The site considered here, on a DUF4253 domain-containing protein from Gammaproteobacteria, mixes two kinds of chemistry. Its mostly helical surface carries methionine and aromatic side chains that are suited to burial, interspersed with acidic groups that need water or a polar partner. The binder, a 121-residue nanobody, has to accommodate both. All structures and outcomes described here are model predictions, and none comes from an experiment.

Target sequence: MNEFDIIKEKKTNGANYDLSSEDIINKLIDWNSKYGVSISHVDHNRFEISFTTLPDNLEALAQDIYSFCPDIIEQGYGCLDEMIEMFEESEQLIPDSIKEQIEGVDLNDDGYGLKVLQNVMSKDKKLVLWWD

Starting nanobody sequence: QVQLQESGGGLVQAGGSLRLSCAASGRTFGIDTMGWYRQAPGKERELVATIDKNGDMNYADSVRGRFTIARDNAKNTVYLQMNSLNPEDTAVYYCNAIASFRFWGVEFDYWGQGTQVTVSS

Residues are numbered sequentially along each chain, not by an antibody scheme. At the start, the nanobody's CDR3 loop lays hydrophobic side chains over a target surface that includes Tyr77, Met83, Met86, Phe87 and Trp130. Basic residues from all three CDRs pair with target acids. Every mutation is made in the nanobody, and the starting design is the first lead.

Round 1 changes methionine 57 to isoleucine in CDR2, where the methionine makes no lasting contact with the target. Computed binding is essentially unchanged, and the lead stays. Isoleucine is equally uninvolved, which probably explains the indifference.

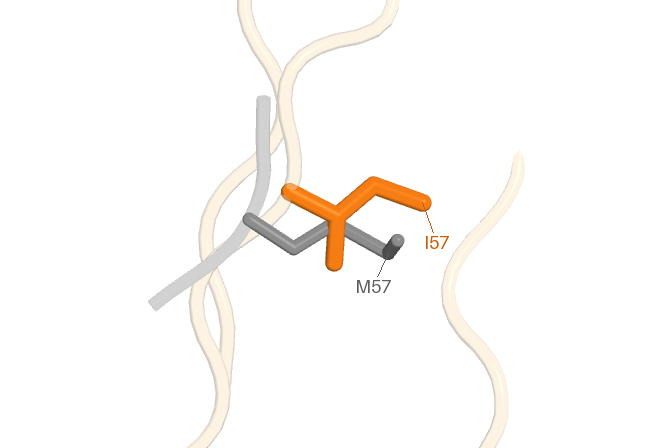
Methionine 57 to isoleucine, with no target residue near enough to draw; close-ups show old side chains in gray, new ones in orange and target residues in blue. Each close-up shows one of several predicted models, with close polar atoms joined by dashes; only those that persist from model to model count as bonds in the text.

Round 2 takes arginine 102 to lysine in CDR3. The arginine forms a salt bridge with target Asp132. The variant ranks level with the current lead and is not adopted. Lysine keeps the charge but holds no persistent contact, suggesting that this salt bridge contributes little here.

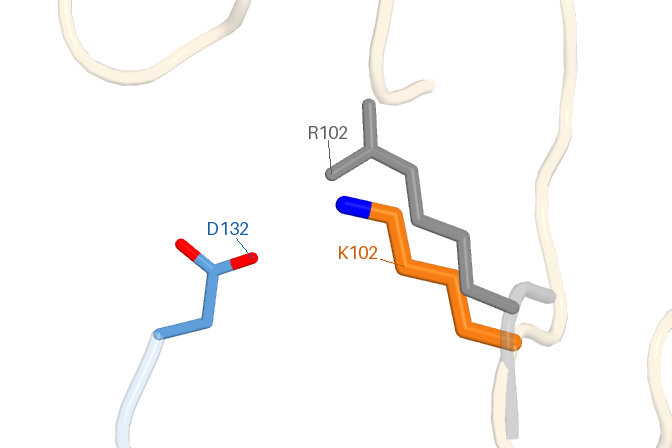
Arginine 102 to lysine, shown with target Asp132.

Round 3 combines lysine 53 to tyrosine in CDR2 with tryptophan 104 to tyrosine and phenylalanine 108 to valine in CDR3. Lys53 pairs with target Asp132, Trp104 lies against target Gly76, Tyr77, Leu80, Met83 and Ile98, and Phe108 covers target Met86, Phe87 and Ser90. The combination is predicted to impair binding and is dropped. The model cannot place this variant reliably, so its contacts are unknown. Removing a charge and shrinking two hydrophobic side chains could each contribute.

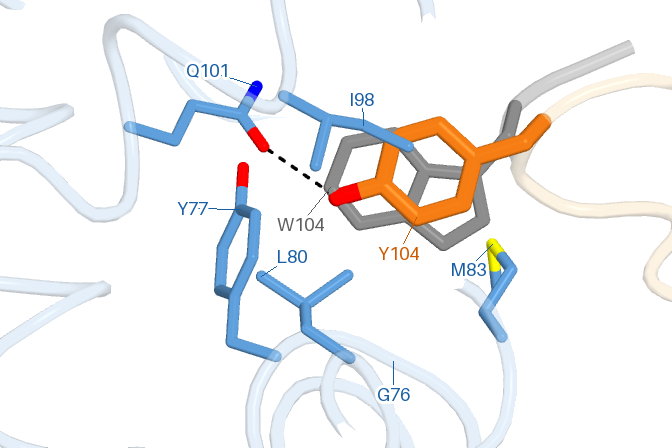
Tryptophan 104 to tyrosine, with target Gly76, Tyr77, Leu80, Met83, Ile98 and Gln101.

In round 4 the mutation is alanine 99 to valine, at a CDR3 position that only grazes target Met86. Computed binding goes up sharply, and the variant becomes the current lead. Valine rests firmly against Met86. Nearby, the nanobody's Phe101 gains target Cys79 and Glu82, and its Arg102 gains target Trp130, while the Lys53 salt bridge and the contact of Phe108 with target Ser90 disappear. The added methyl groups probably fill a gap beside the methionine and help seat the loop.

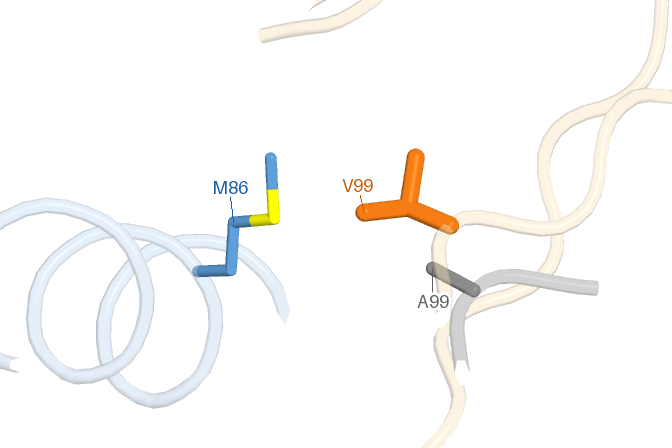
Alanine 99 to valine, beside target Met86.

Round 5 pairs phenylalanine 29 to methionine in CDR1 with phenylalanine 108 to tyrosine. In the current lead, Phe29 brushes target Cys79, Glu82 and Met86, while Phe108 sits on target Met86 and Phe87. By the model, this variant is far less likely to bind, and it is discarded. No dependable pose emerges. A hydroxyl at 108 may be awkward on a nonpolar patch, but its effect cannot be separated from that of the CDR1 change.

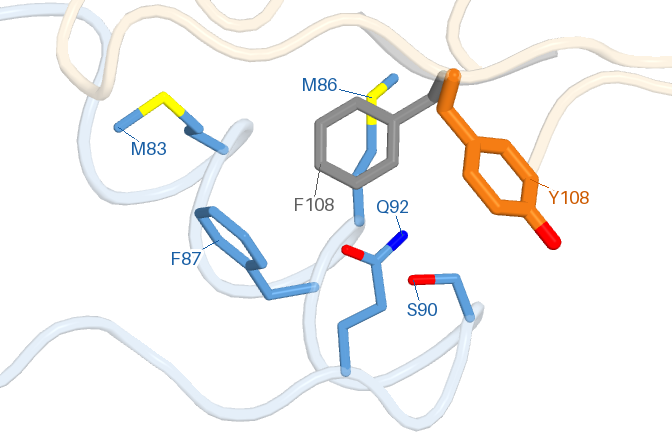
Phenylalanine 108 to tyrosine, laid onto the earlier design's pose, with target Met83, Met86, Phe87, Ser90 and Gln92.

Round 6 changes phenylalanine 29 to arginine and glycine 30 to phenylalanine. Phe29 has only its glancing contacts, and Gly30 has no regular partner on the target. The pair is expected to enhance affinity, and the current lead now carries both, along with Val99. Arg29 forms salt bridges with target Glu74 and Glu82, and Phe30 lies against target Gln75 and Cys79, although the nanobody's Phe103 loses target Ile72. CDR1 now appears better matched to the surface, with a cation near the acids and a ring beside the cysteine.

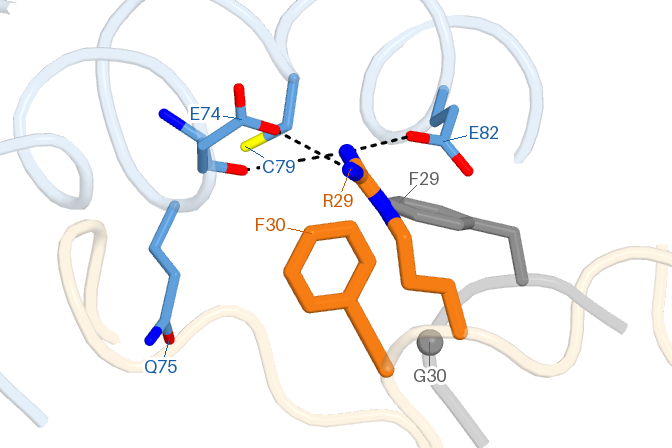
Phenylalanine 29 to arginine and glycine 30 to phenylalanine, with target Glu74, Gln75, Cys79 and Glu82.

Round 7 tests arginine 102 to lysine together with valine 106 to isoleucine in CDR3. Arg102 touches target Trp130 and pairs with Asp132, and Val106 meets target Met83 and Phe87. The ranking hardly moves, so the current lead is retained. Both replacements keep the same partners, and Phe103 regains target Ile72. These positions seem to tolerate a conservative exchange.

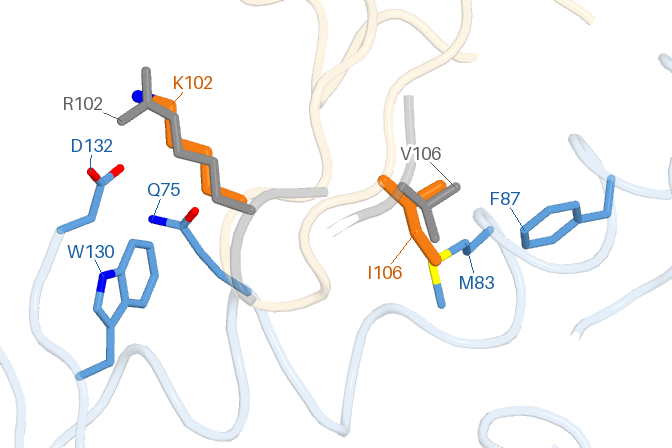
Valine 106 to isoleucine and arginine 102 to lysine, with target Gln75, Met83, Phe87, Trp130 and Asp132.

Round 8 introduces arginine 29 to lysine, phenylalanine 108 to methionine and, also in CDR3, tyrosine 110 to leucine. Arg29 bridges target Glu74 and Glu82, Phe108 covers target Met86 and Phe87, and Tyr110 skims target Met86 and Glu89. Computed binding goes down, and the set is rejected. Lys29 keeps the Glu74 salt bridge and hydrogen bonds to that residue's backbone, but lets go of Glu82. Met108 retains the ring's partners, while Leu110 falls out of contact. The missing salt bridge and the loss of aromatic surface are both plausible causes.

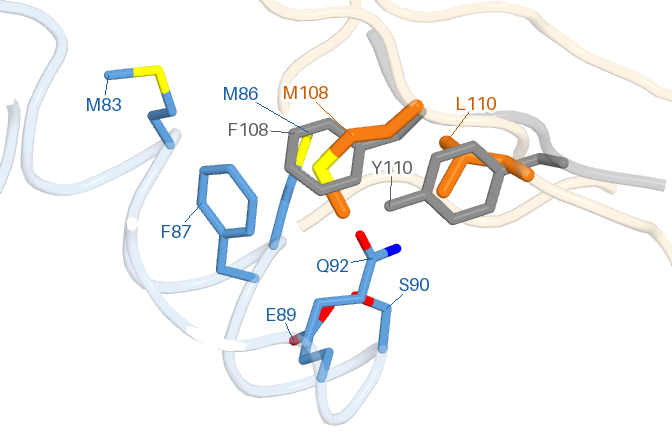
Phenylalanine 108 to methionine and tyrosine 110 to leucine, with target Met83, Met86, Phe87, Glu89, Ser90 and Gln92.

Round 9 makes three CDR3 mutations: phenylalanine 103 to leucine, phenylalanine 108 to methionine and tyrosine 110 to isoleucine. Phe103 spans target Gln75, Gly76, Tyr77 and Trp130, and the other two residues sit by target Met86 as before. The variant ranks far worse and is set aside. Leu103 gives up Gln75, Met108 keeps its partners, and Ile110 does not engage. The nanobody's Phe101 also loses target Cys79 and Glu82, and Arg102 loses target Trp130, though Trp104 gains a hydrogen bond to target Gln101. Removing these rings together seems to unsettle the loop more widely.

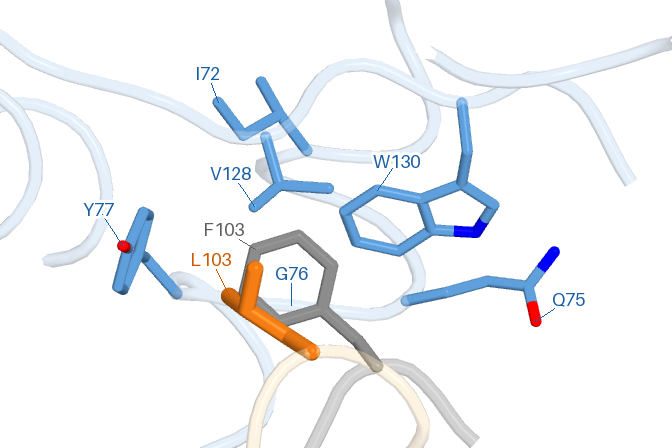
Phenylalanine 103 to leucine, with target Ile72, Gln75, Gly76, Tyr77, Val128 and Trp130.

In round 10, the mutations are arginine 29 to phenylalanine and phenylalanine 101 to methionine. Arg29 pairs with its target glutamates, and Phe101, in CDR3, lies across target Cys79, Glu82, Met83 and Met86. The model expects reduced affinity, so neither is kept. Phe29 touches target Gln75 in place of the salt bridges, and Met101 holds only Met83. Either loss could account for the decline.

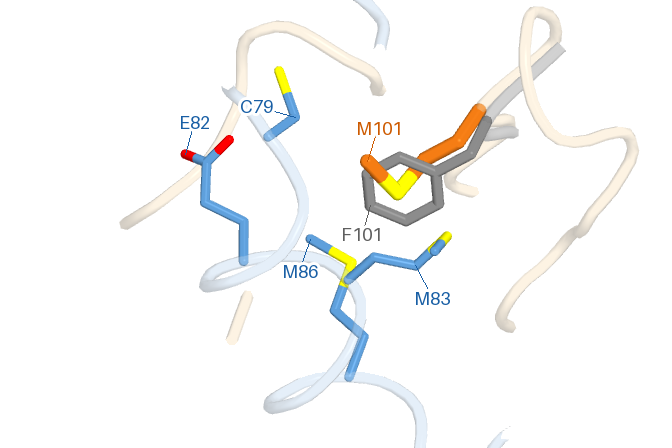
Phenylalanine 101 to methionine, with target Cys79, Glu82, Met83 and Met86.

Round 11 changes only phenylalanine 101 to threonine, at the position facing that same helical stretch from target Cys79 to Met86. Computed binding falls steeply, and the current lead stands. Threonine scarcely reaches Met83. The nanobody's Phe103 also loses target Gln75, and its Trp104 loses target Tyr77 and a hydrogen bond to the Gly76 backbone. The ring at 101 probably both covers the helix and supports its neighbors in the loop.

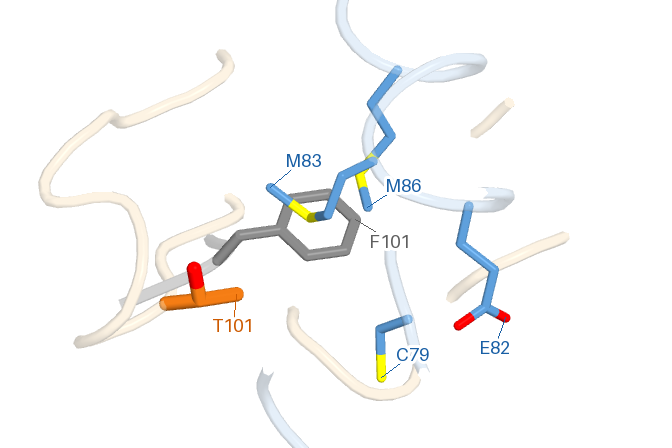
Phenylalanine 101 to threonine, with target Cys79, Glu82, Met83 and Met86.

Round 12 tries phenylalanine 101 to tryptophan, again replacing the ring that meets target Cys79, Glu82, Met83 and Met86. This variant is less likely to bind, by the model, and is not carried forward. Tryptophan keeps all the same partners, so the contacts do not explain the result. The larger ring may simply fit less comfortably.

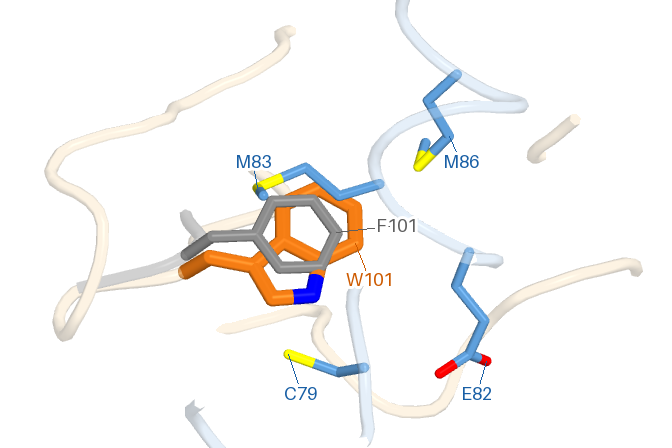
Phenylalanine 101 to tryptophan, with target Cys79, Glu82, Met83 and Met86.

Round 13 takes phenylalanine 30 to alanine, where the ring lies against target Gln75 and Cys79. The mutation is predicted to impair binding, and Phe30 stays. Alanine makes no sustained contact, and Phe103 regaining target Ile72 does not compensate. Because the change is isolated, it suggests that the ring at 30 contributes in its own right.

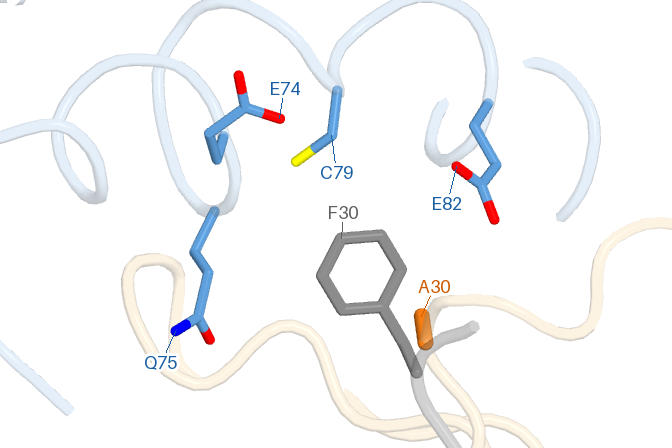
Phenylalanine 30 to alanine, with target Glu74, Gln75, Cys79 and Glu82.

Round 14 combines arginine 29 to serine, valine 99 to isoleucine and phenylalanine 108 to tyrosine. Arg29 engages target Glu74 and Glu82, Val99 touches target Met86, and Phe108 covers target Met86 and Phe87. The result ranks below the current lead, which is kept. Ser29 has no partner, Ile99 still meets Met86, and Tyr108 trades the hydrophobic pair for target Ser90. The nanobody's Phe103 also loses target Tyr77. Lost charge pairing and poorer hydrophobic coverage are likely contributors, though neither is isolated.

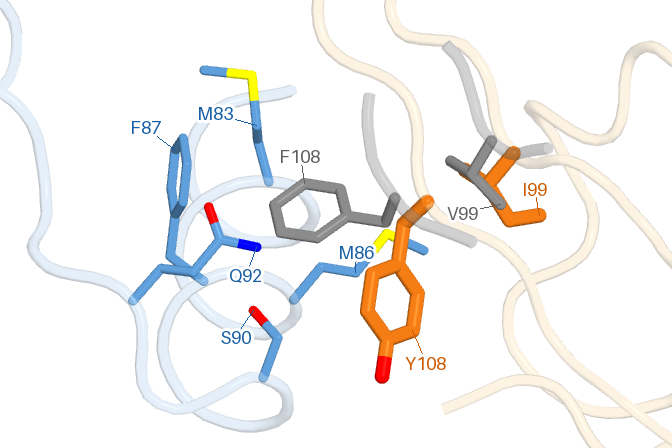
Phenylalanine 108 to tyrosine and valine 99 to isoleucine, with target Met83, Met86, Phe87, Ser90 and Gln92.

Round 15 joins valine 99 to isoleucine with phenylalanine 101 to aspartate and phenylalanine 103 to valine. On the target, Val99 meets Met86, Phe101 covers the helix around Met83, and Phe103 spans Gln75, Gly76, Tyr77 and Trp130. The set is expected to reduce affinity and is dropped. Ile99 keeps Met86, Asp101 makes only marginal contact with Met83, and Val103 retains just Tyr77 and Trp130. New salt bridges, from nanobody Arg27 to target Glu89 and from Lys53 to target Asp132, may soften the loss of the rings but do not offset it.

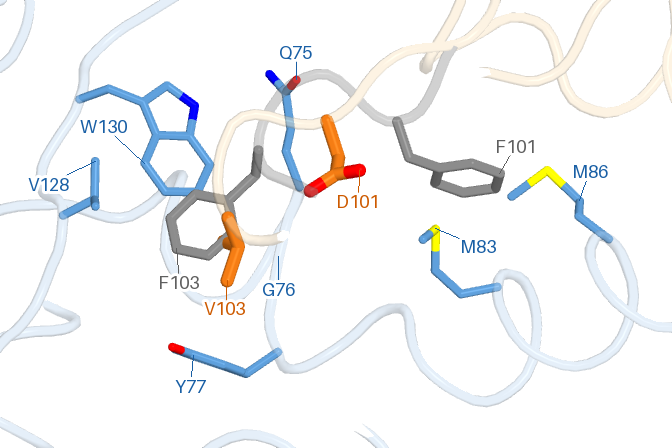
Phenylalanine 103 to valine and phenylalanine 101 to aspartate, with target Gln75, Gly76, Tyr77, Met83, Met86, Val128 and Trp130.

Round 16 changes isoleucine 31 to leucine in CDR1, arginine 102 to lysine and tryptophan 104 to phenylalanine. Ile31 has no consistent target contact, and Arg102 engages target Trp130 and Asp132. Trp104 hydrogen bonds to the backbone of target Gly76 and lies among Gly76, Tyr77, Leu80, Met83 and Gln101. Computed binding goes up, and all three mutations enter the current lead. Leu31 remains out of contact, and Lys102 keeps the arginine's partners. Phe104 gives up the hydrogen bond and exchanges Gln101 for target Ile98, while Arg27 shifts a salt bridge from target Glu82 to Glu89. Since lysine at 102 made little difference earlier, a better nonpolar fit at 104 is a plausible explanation, but no variant tests it alone.

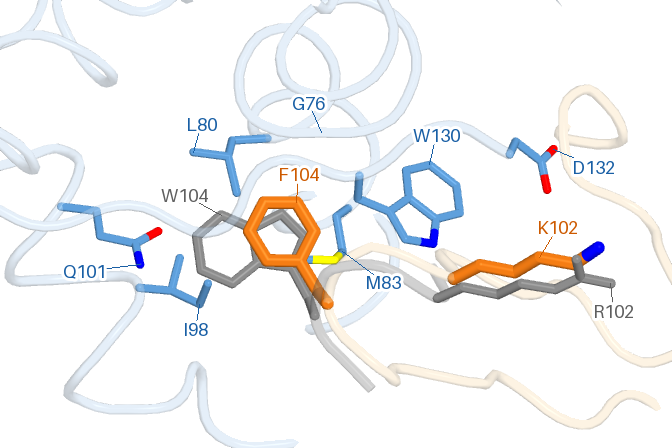
Tryptophan 104 to phenylalanine and arginine 102 to lysine, with target Gly76, Leu80, Met83, Ile98, Gln101, Trp130 and Asp132.

The round 16 design is the best overall. It ranks far better than the start and has a confidently predicted interface, carrying Arg29, Phe30, Leu31, Val99, Lys102 and Phe104 as its changes.

Final nanobody sequence: QVQLQESGGGLVQAGGSLRLSCAASGRTRFLDTMGWYRQAPGKERELVATIDKNGDMNYADSVRGRFTIARDNAKNTVYLQMNSLNPEDTAVYYCNAIVSFKFFGVEFDYWGQGTQVTVSS

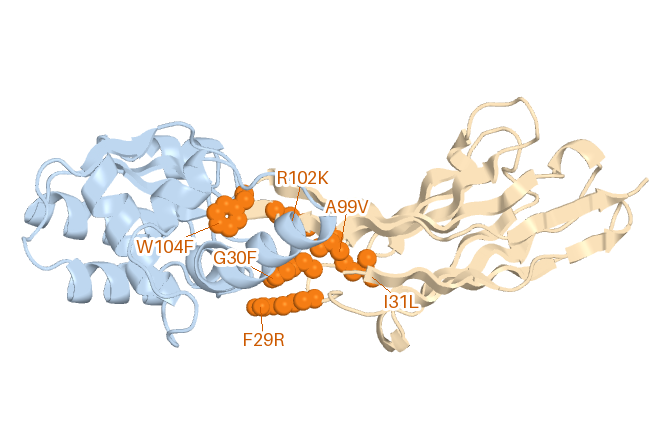
The final complex, with the target in pale blue, the nanobody in pale orange and side chains that differ from the start as orange spheres.

The predictions favor a hydrophobic CDR3 fitted closely to the target's helices. The clearest preferences are valine over alanine at 99, against target Met86, and phenylalanine at 101, across target Cys79, Glu82, Met83 and Met86. In CDR1, they favor phenylalanine at 30 beside target Gln75 and Cys79. Evidence from combined mutations also supports phenylalanine at 103 by target Tyr77 and Trp130, at 104 by target Leu80 and Ile98, and at 108 over target Met86 and Phe87, with valine or isoleucine acceptable at 106.

Around this core, the modelled interface pairs cations with target acids: Arg27 with Glu85 and Glu89, Arg29 with Glu82, and either lysine or arginine at 102 with Asp132. The predictions disfavor shrinking the side chain at 30 and making the one at 101 either small and polar or as large as tryptophan. They also caution against replacing Arg29, Phe103, Phe108 or Tyr110, although those substitutions were only tried alongside others.